Engineer: How does a binder grip a patch of isoleucine and phenylalanines bordered by lysines, arginine and glutamates? It has to cover the greasy part while accommodating the charged edge. The target is a helix-turn-helix transcriptional regulator from Priestia, and the binder is a nanobody.

Target sequence: MMNKTKKLYSYKRNEKLIQARKGRELTQKQTAAIFGTSRQYICQIERGERRPGPEFAEKLAKFFAMSVQDLR

Starting nanobody: EVQLVESGGGLVQPGGSLRLSCAASGVTGDFFLGGWFRQAPGKGREFVATHLRFSGSGRTNYADSVKGRFTISRDNAGNSVYLQMNSLRAEDTAVYYCLFQARSKSSSRGLYLYWGQGTQVTVSS

Structure prediction before any mutation:
Amino acid sequence: MMNKTKKLYSYKRNEKLIQARKGRELTQKQTAAIFGTSRQYICQIERGERRPGPEFAEKLAKFFAMSVQDLR
Amino acid sequence: EVQLVESGGGLVQPGGSLRLSCAASGVTGDFFLGGWFRQAPGKGREFVATHLRFSGSGRTNYADSVKGRFTISRDNAGNSVYLQMNSLRAEDTAVYYCLFQARSKSSSRGLYLYWGQGTQVTVSS
């Protein structure tokens, strides 16, 4: 039986989020500041190392014109 | 077309106050974000403050360097955002840029992020 751990090791860059941020001429640091979070957290989300929680995912989706599913 | 009109910059003595305004025209009146960044000579653009409205409530975030001295607010009747700057210091000298996310009056477009042209704030004699 495959376990949950194999899915956790499949890091995928969120290219849609990265391009949405760059298209608005925002750095990761500026994006983090806008939302009151750390640059590291934004970087981790963009690299696929972390998923934003439900509330933050909704804020990001609205700001960047993305679906919540694109972020979680 | 969306236009941002920034005002309130100028020359002020240390310890003084200024109020910056950013008025958006060509928008439908619902916006998600209003904010301010600044850029001093020889430095990158630095975050100052944002006002985020999500699900009808507002949330503010401030740079540590301005907390307690600066206050961001919005005008619910108009599409304006303000920055009240108190106890100004020499290190607050910069060009201040309004950041505004709004929906154009054209209903075929979603929320877009707009930057102002900047207004100079100089804290000196």

Analyst: Every structure and outcome here is computed, with each verdict resting on a modelled interface rather than a measurement. Numbering runs sequentially along each chain, not by an antibody scheme. Each design mutates the template, the best binder so far.

Engineer: In CDR1, Phe32 rests against target Lys62 and Phe63. What about phenylalanine 32 to isoleucine?

Analyst: That underperforms in silico, and no reliable pose emerges. A branched side chain may be a poor substitute for the flat ring.

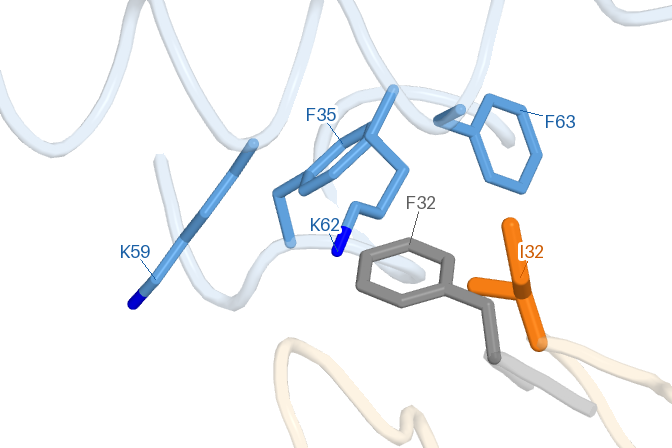
Phenylalanine 32 to isoleucine, with the old side chain gray, the new one orange, and target Phe35, Lys59, Lys62 and Phe63 blue. Only one of the repeated predictions is pictured each time, with dashes for its possible hydrogen bonds; the description keeps to bonds found in a majority of the models.

Engineer: CDR2's Leu52 touches target Ile34 and Phe35. And leucine 52 to isoleucine?

Analyst: It is predicted to be beneficial and becomes the template. Ile52 keeps only Phe35, while binder Phe47 picks up Ile34. Moving the branch may let these hydrophobic groups fit together better.

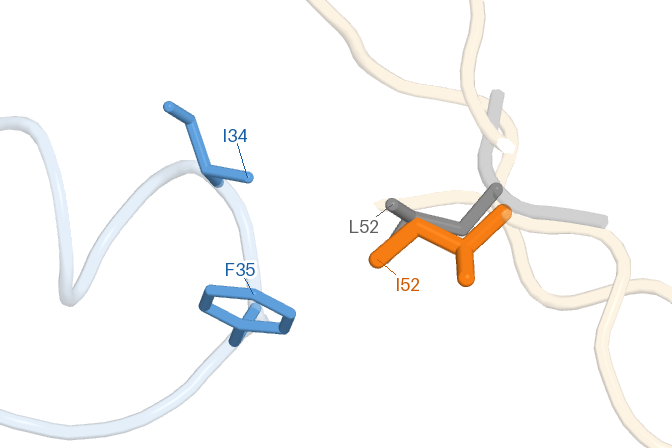
Leucine 52 to isoleucine, with target Ile34 and Phe35.

Engineer: Gln101 in CDR3 lies against target Phe63 and hydrogen-bonds to its backbone. How does glutamine 101 to asparagine fare?

Analyst: It outperforms the template in silico and is carried forward. Asn101 still touches Phe63, without the hydrogen bond, and binder Tyr112 reaches target Arg24. The shorter amide perhaps lets the loop settle closer.

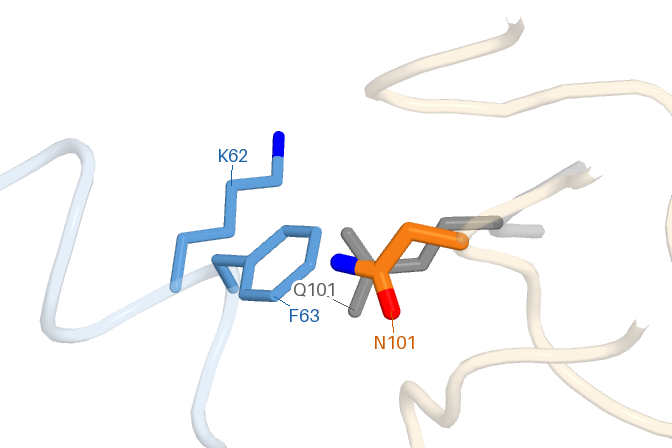
Glutamine 101 to asparagine, with target Lys62 and Phe63.

Engineer: Thr50 in CDR2 touches target Ile34 and hydrogen-bonds to its backbone. Suppose we change threonine 50 to valine.

Analyst: The prediction is deleterious. Valine has a similar shape and still meets Ile34, but cannot make the hydrogen bond. Other contacts shift too, though the missing hydroxyl is the likely cost.

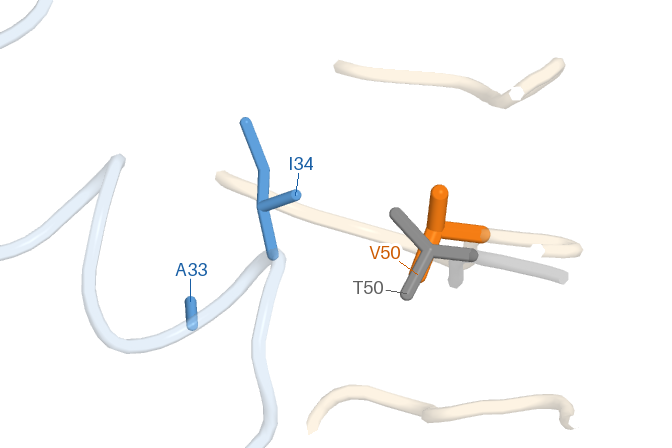
Threonine 50 to valine, with target Ala33 and Ile34.

Engineer: Binder Phe32 now contacts target Lys59, Lys62 and Phe63. What does phenylalanine 32 to tyrosine do?

Analyst: It underperforms badly in silico. The binder takes a different pose, with Tyr32 against target Ala33. Since isoleucine also loses, this position may need a ring with no polar tip.

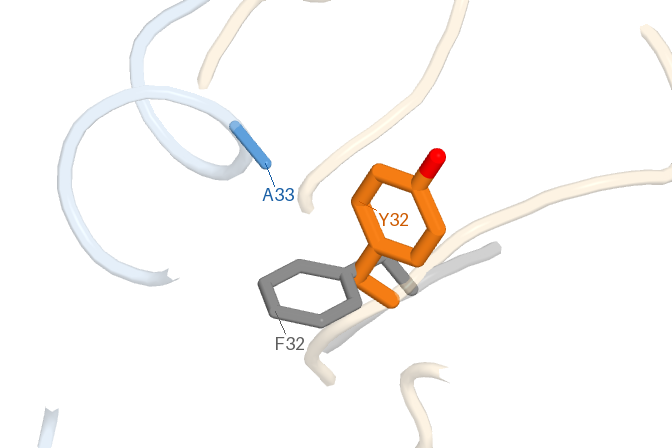
Phenylalanine 32 to tyrosine near target Ala33, with the old binder laid onto the new pose.

Engineer: CDR2's Phe54 lies along target Glu55, Glu58 and Lys59. What about phenylalanine 54 to leucine?

Analyst: That is predicted to be strongly deleterious. Leu54 finds no lasting contact. Even charged side chains have nonpolar stems, which the broad ring probably covers better than leucine can.

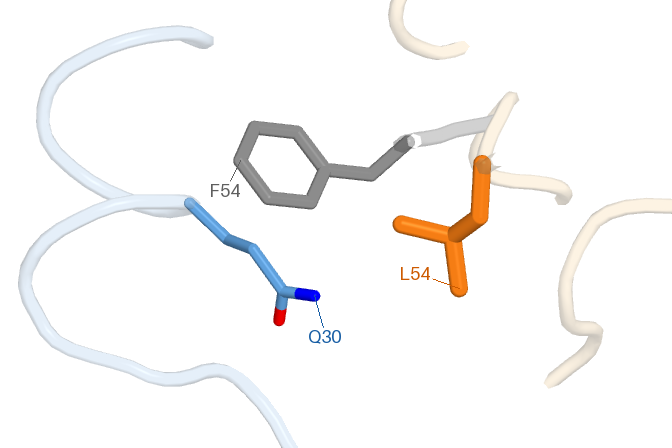
Phenylalanine 54 to leucine, with target Gln30 and the old binder laid onto the new pose.

Engineer: Binder Asn101 sits against target Phe63. And asparagine 101 to aspartate?

Analyst: It underperforms by a wide margin in silico, with no dependable pose. The size hardly changes, so the likely trouble is burying a charge beside the phenyl ring.

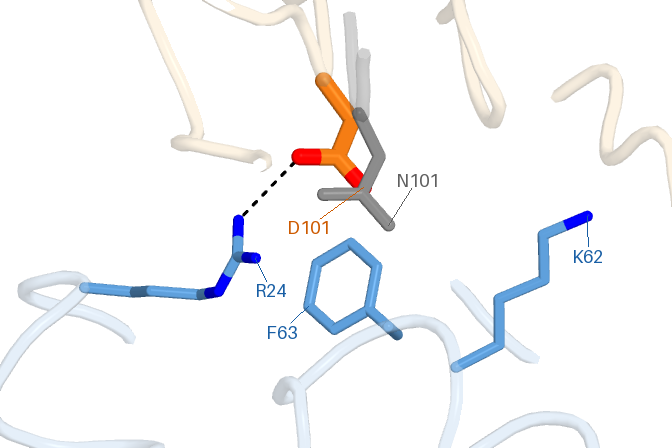
Asparagine 101 to aspartate, with target Arg24, Lys62 and Phe63.

Engineer: Leu111 in CDR3 touches target Lys62. How about leucine 111 to tyrosine?

Analyst: This design outperforms in silico and takes over as template. Tyr111 keeps Lys62, and its backbone hydrogen-bonds to target Arg24. CDR1 contacts change too: Asp30 forms a salt bridge with Lys62, Phe31 leans on that lysine and Leu33 gains target Ile34, while Phe32 leaves Lys62 and Phe63. The larger ring may help seat both loops.

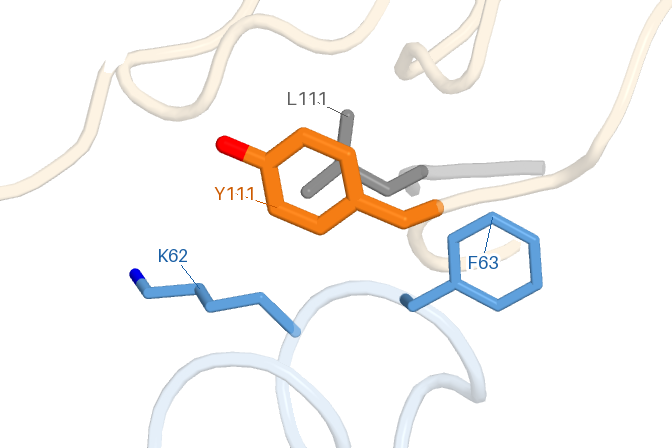
Leucine 111 to tyrosine, with target Lys62 and Phe63.

Engineer: Binder Thr50 still touches target Ile34 and bonds to its backbone. What happens with threonine 50 to lysine?

Analyst: The mutation is predicted to be severely deleterious, and no convincing pose appears. Taken with valine, this suggests a spot for a small hydrogen-bonding group, with no room for a long charged chain.

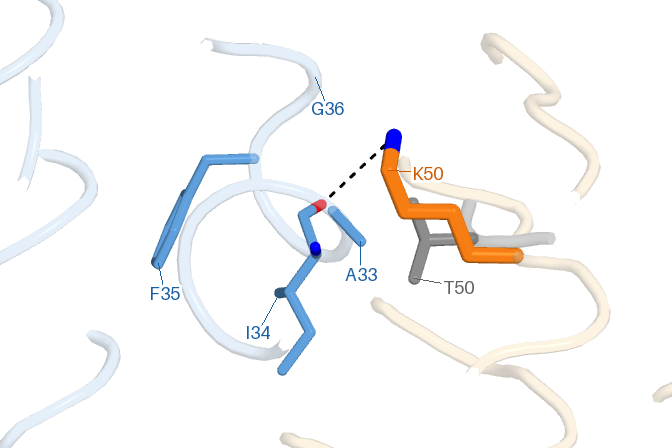
Threonine 50 to lysine, with target Ala33, Ile34, Phe35 and Gly36.

Engineer: Gly29 in CDR1 has no consistent contact with the target. What about glycine 29 to serine?

Analyst: It is predicted to be neutral, so the template stays. Ser29 makes no lasting contact either. Binder Phe32 returns to target Lys62 and Phe63 as Asp30 and Phe31 let go, suggesting that CDR1 has comparable alternative arrangements.

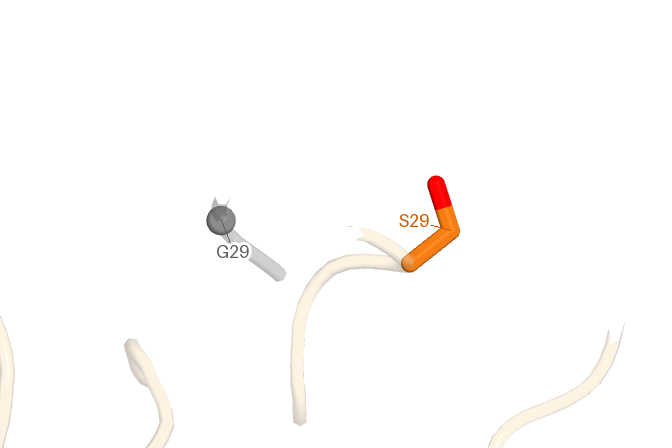
Glycine 29 to serine, with the old binder laid onto the new pose and no target residue close enough to draw.

Engineer: CDR1's Leu33 nestles among target Ile34, Phe35 and Phe63. Consider leucine 33 to arginine.

Analyst: In silico it underperforms heavily, yielding no credible pose. A charge would probably be stranded in this hydrophobic center.

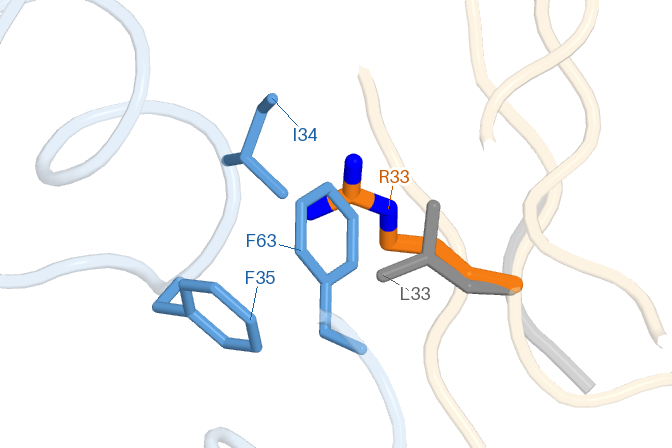
Leucine 33 to arginine, with target Ile34, Phe35 and Phe63 and the variant laid onto the earlier design's pose.

Engineer: And leucine 33 to phenylalanine, against those same target residues?

Analyst: That too is predicted to be strongly deleterious. Phe33 keeps Ile34 and Phe63 but misses Phe35, and binder Asp30 loses its salt bridge. Hydrophobicity alone seems insufficient, and leucine's size and shape probably matter as well.

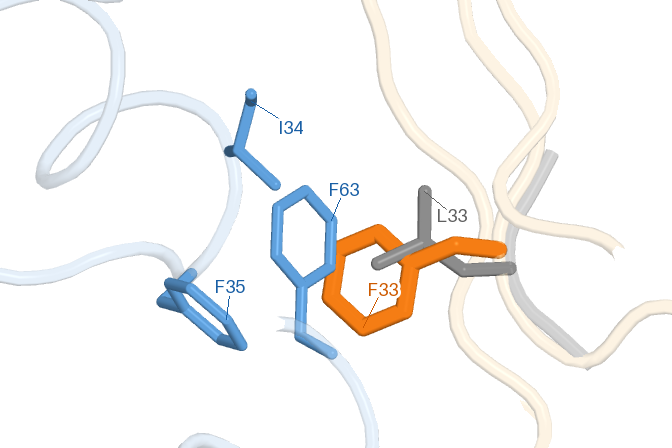
Leucine 33 to phenylalanine, with target Ile34, Phe35 and Phe63.

Engineer: In this template, binder Asn101 both touches target Phe63 and hydrogen-bonds to its backbone. What does asparagine 101 to aspartate do here?

Analyst: Again it underperforms sharply in silico, without a reliable pose. Besides carrying a charge, aspartate cannot donate a side-chain hydrogen bond, which may add to the penalty.

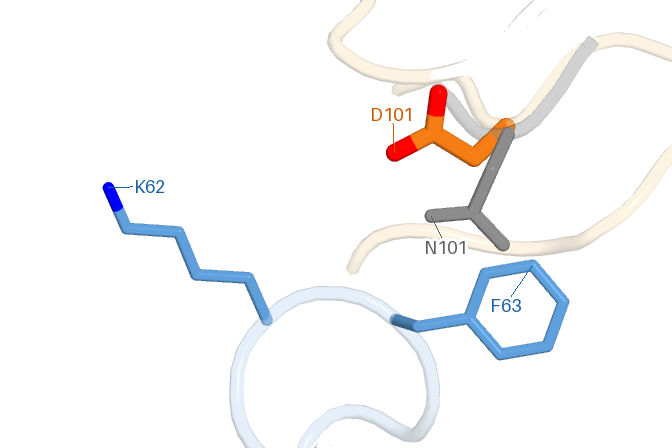
Asparagine 101 to aspartate, with target Lys62 and Phe63.

Engineer: From those same Phe63 contacts, what about asparagine 101 to phenylalanine?

Analyst: The predicted effect is highly deleterious. Phe101 touches target Lys62 and Phe63, but the hydrogen bond goes, as do Asp30's salt bridge and the hold of binder Tyr111 and Tyr112 on target Arg24. Across the variants, a compact neutral amide seems to fit best.

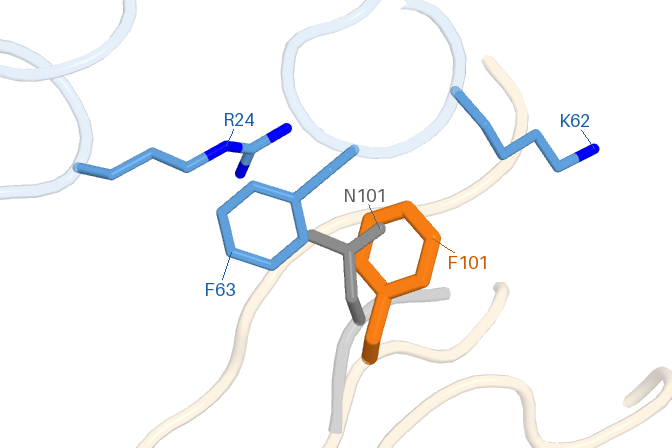
Asparagine 101 to phenylalanine, with target Arg24, Lys62 and Phe63.

Engineer: CDR3's Leu99 only grazes target Ile34. How does leucine 99 to methionine compare?

Analyst: It comes out neutral in the predictions and is not kept. Met99 sits more fully against Ile34, and CDR1 again trades its Asp30 and Phe31 contacts for those of Phe32. Why the added packing brings no gain is unclear.

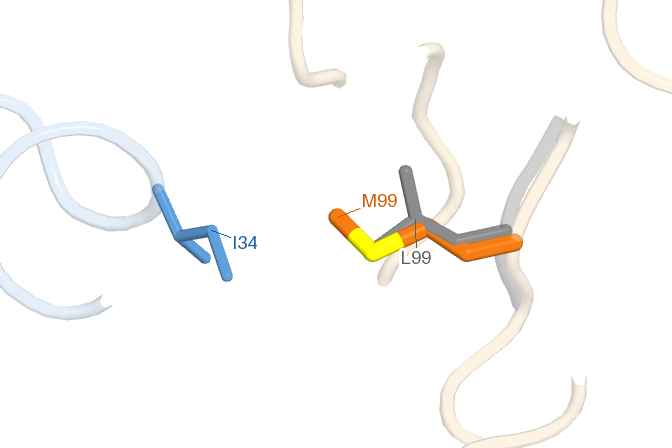
Leucine 99 to methionine, with target Ile34.

Engineer: Leu113 in CDR3 contacts target Leu26 and Phe63. And leucine 113 to tyrosine?

Analyst: It underperforms in silico. Tyr113 keeps Phe63 but swaps Leu26 for target Arg24, which binder Tyr111 and Tyr112 both release. The ring may displace its neighbors.

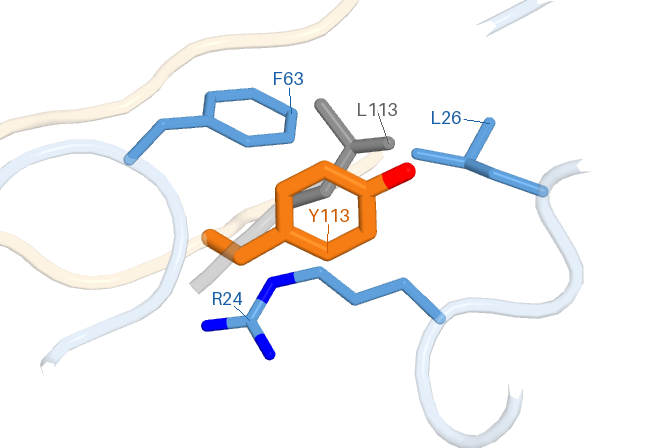
Leucine 113 to tyrosine, with target Arg24, Leu26 and Phe63.

Engineer: Which design is best overall?

Analyst: The one combining leucine 52 to isoleucine, glutamine 101 to asparagine and leucine 111 to tyrosine. It far outperforms the start in silico, and its interface is predicted with confidence.

Final nanobody: EVQLVESGGGLVQPGGSLRLSCAASGVTGDFFLGGWFRQAPGKGREFVATHIRFSGSGRTNYADSVKGRFTISRDNAGNSVYLQMNSLRAEDTAVYYCLFNARSKSSSRGYYLYWGQGTQVTVSS

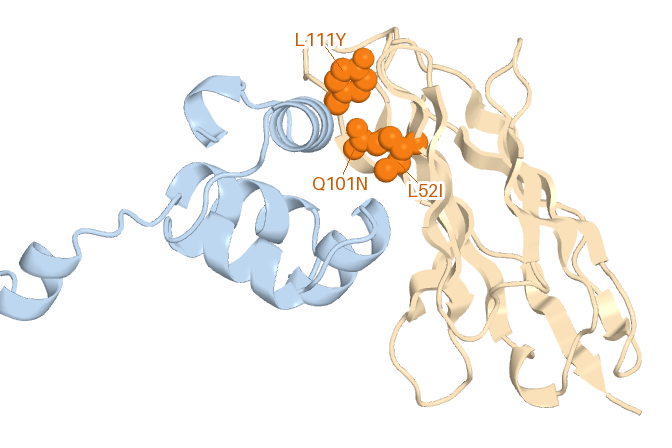
The whole final complex, with the target pale blue, the binder pale orange and the side chains that differ from the start as orange spheres.

Engineer: So what does this target want from a binder?

Analyst: The predictions favor well-fitted aliphatic side chains, binder Leu33, Ile52 and Leu113, over the target's Ile34, Phe35 and Phe63. Framework Phe37 and Phe47 also cover Ile34, though neither is varied here. Small neutral polar residues, binder Thr50 and Asn101, are favored for hydrogen bonds to the backbone of Ile34 and Phe63. The charged rim suits aromatics: binder Phe54 along target Glu55, Glu58 and Lys59, and Tyr111 against target Lys62. Binder position 32 does best as phenylalanine, although its contacts vary.

The predictions argue against charges at binder positions 33, 50 and 101, bulky rings at 33, 101 and 113, and removing either the hydroxyl at 50 or the ring at 54.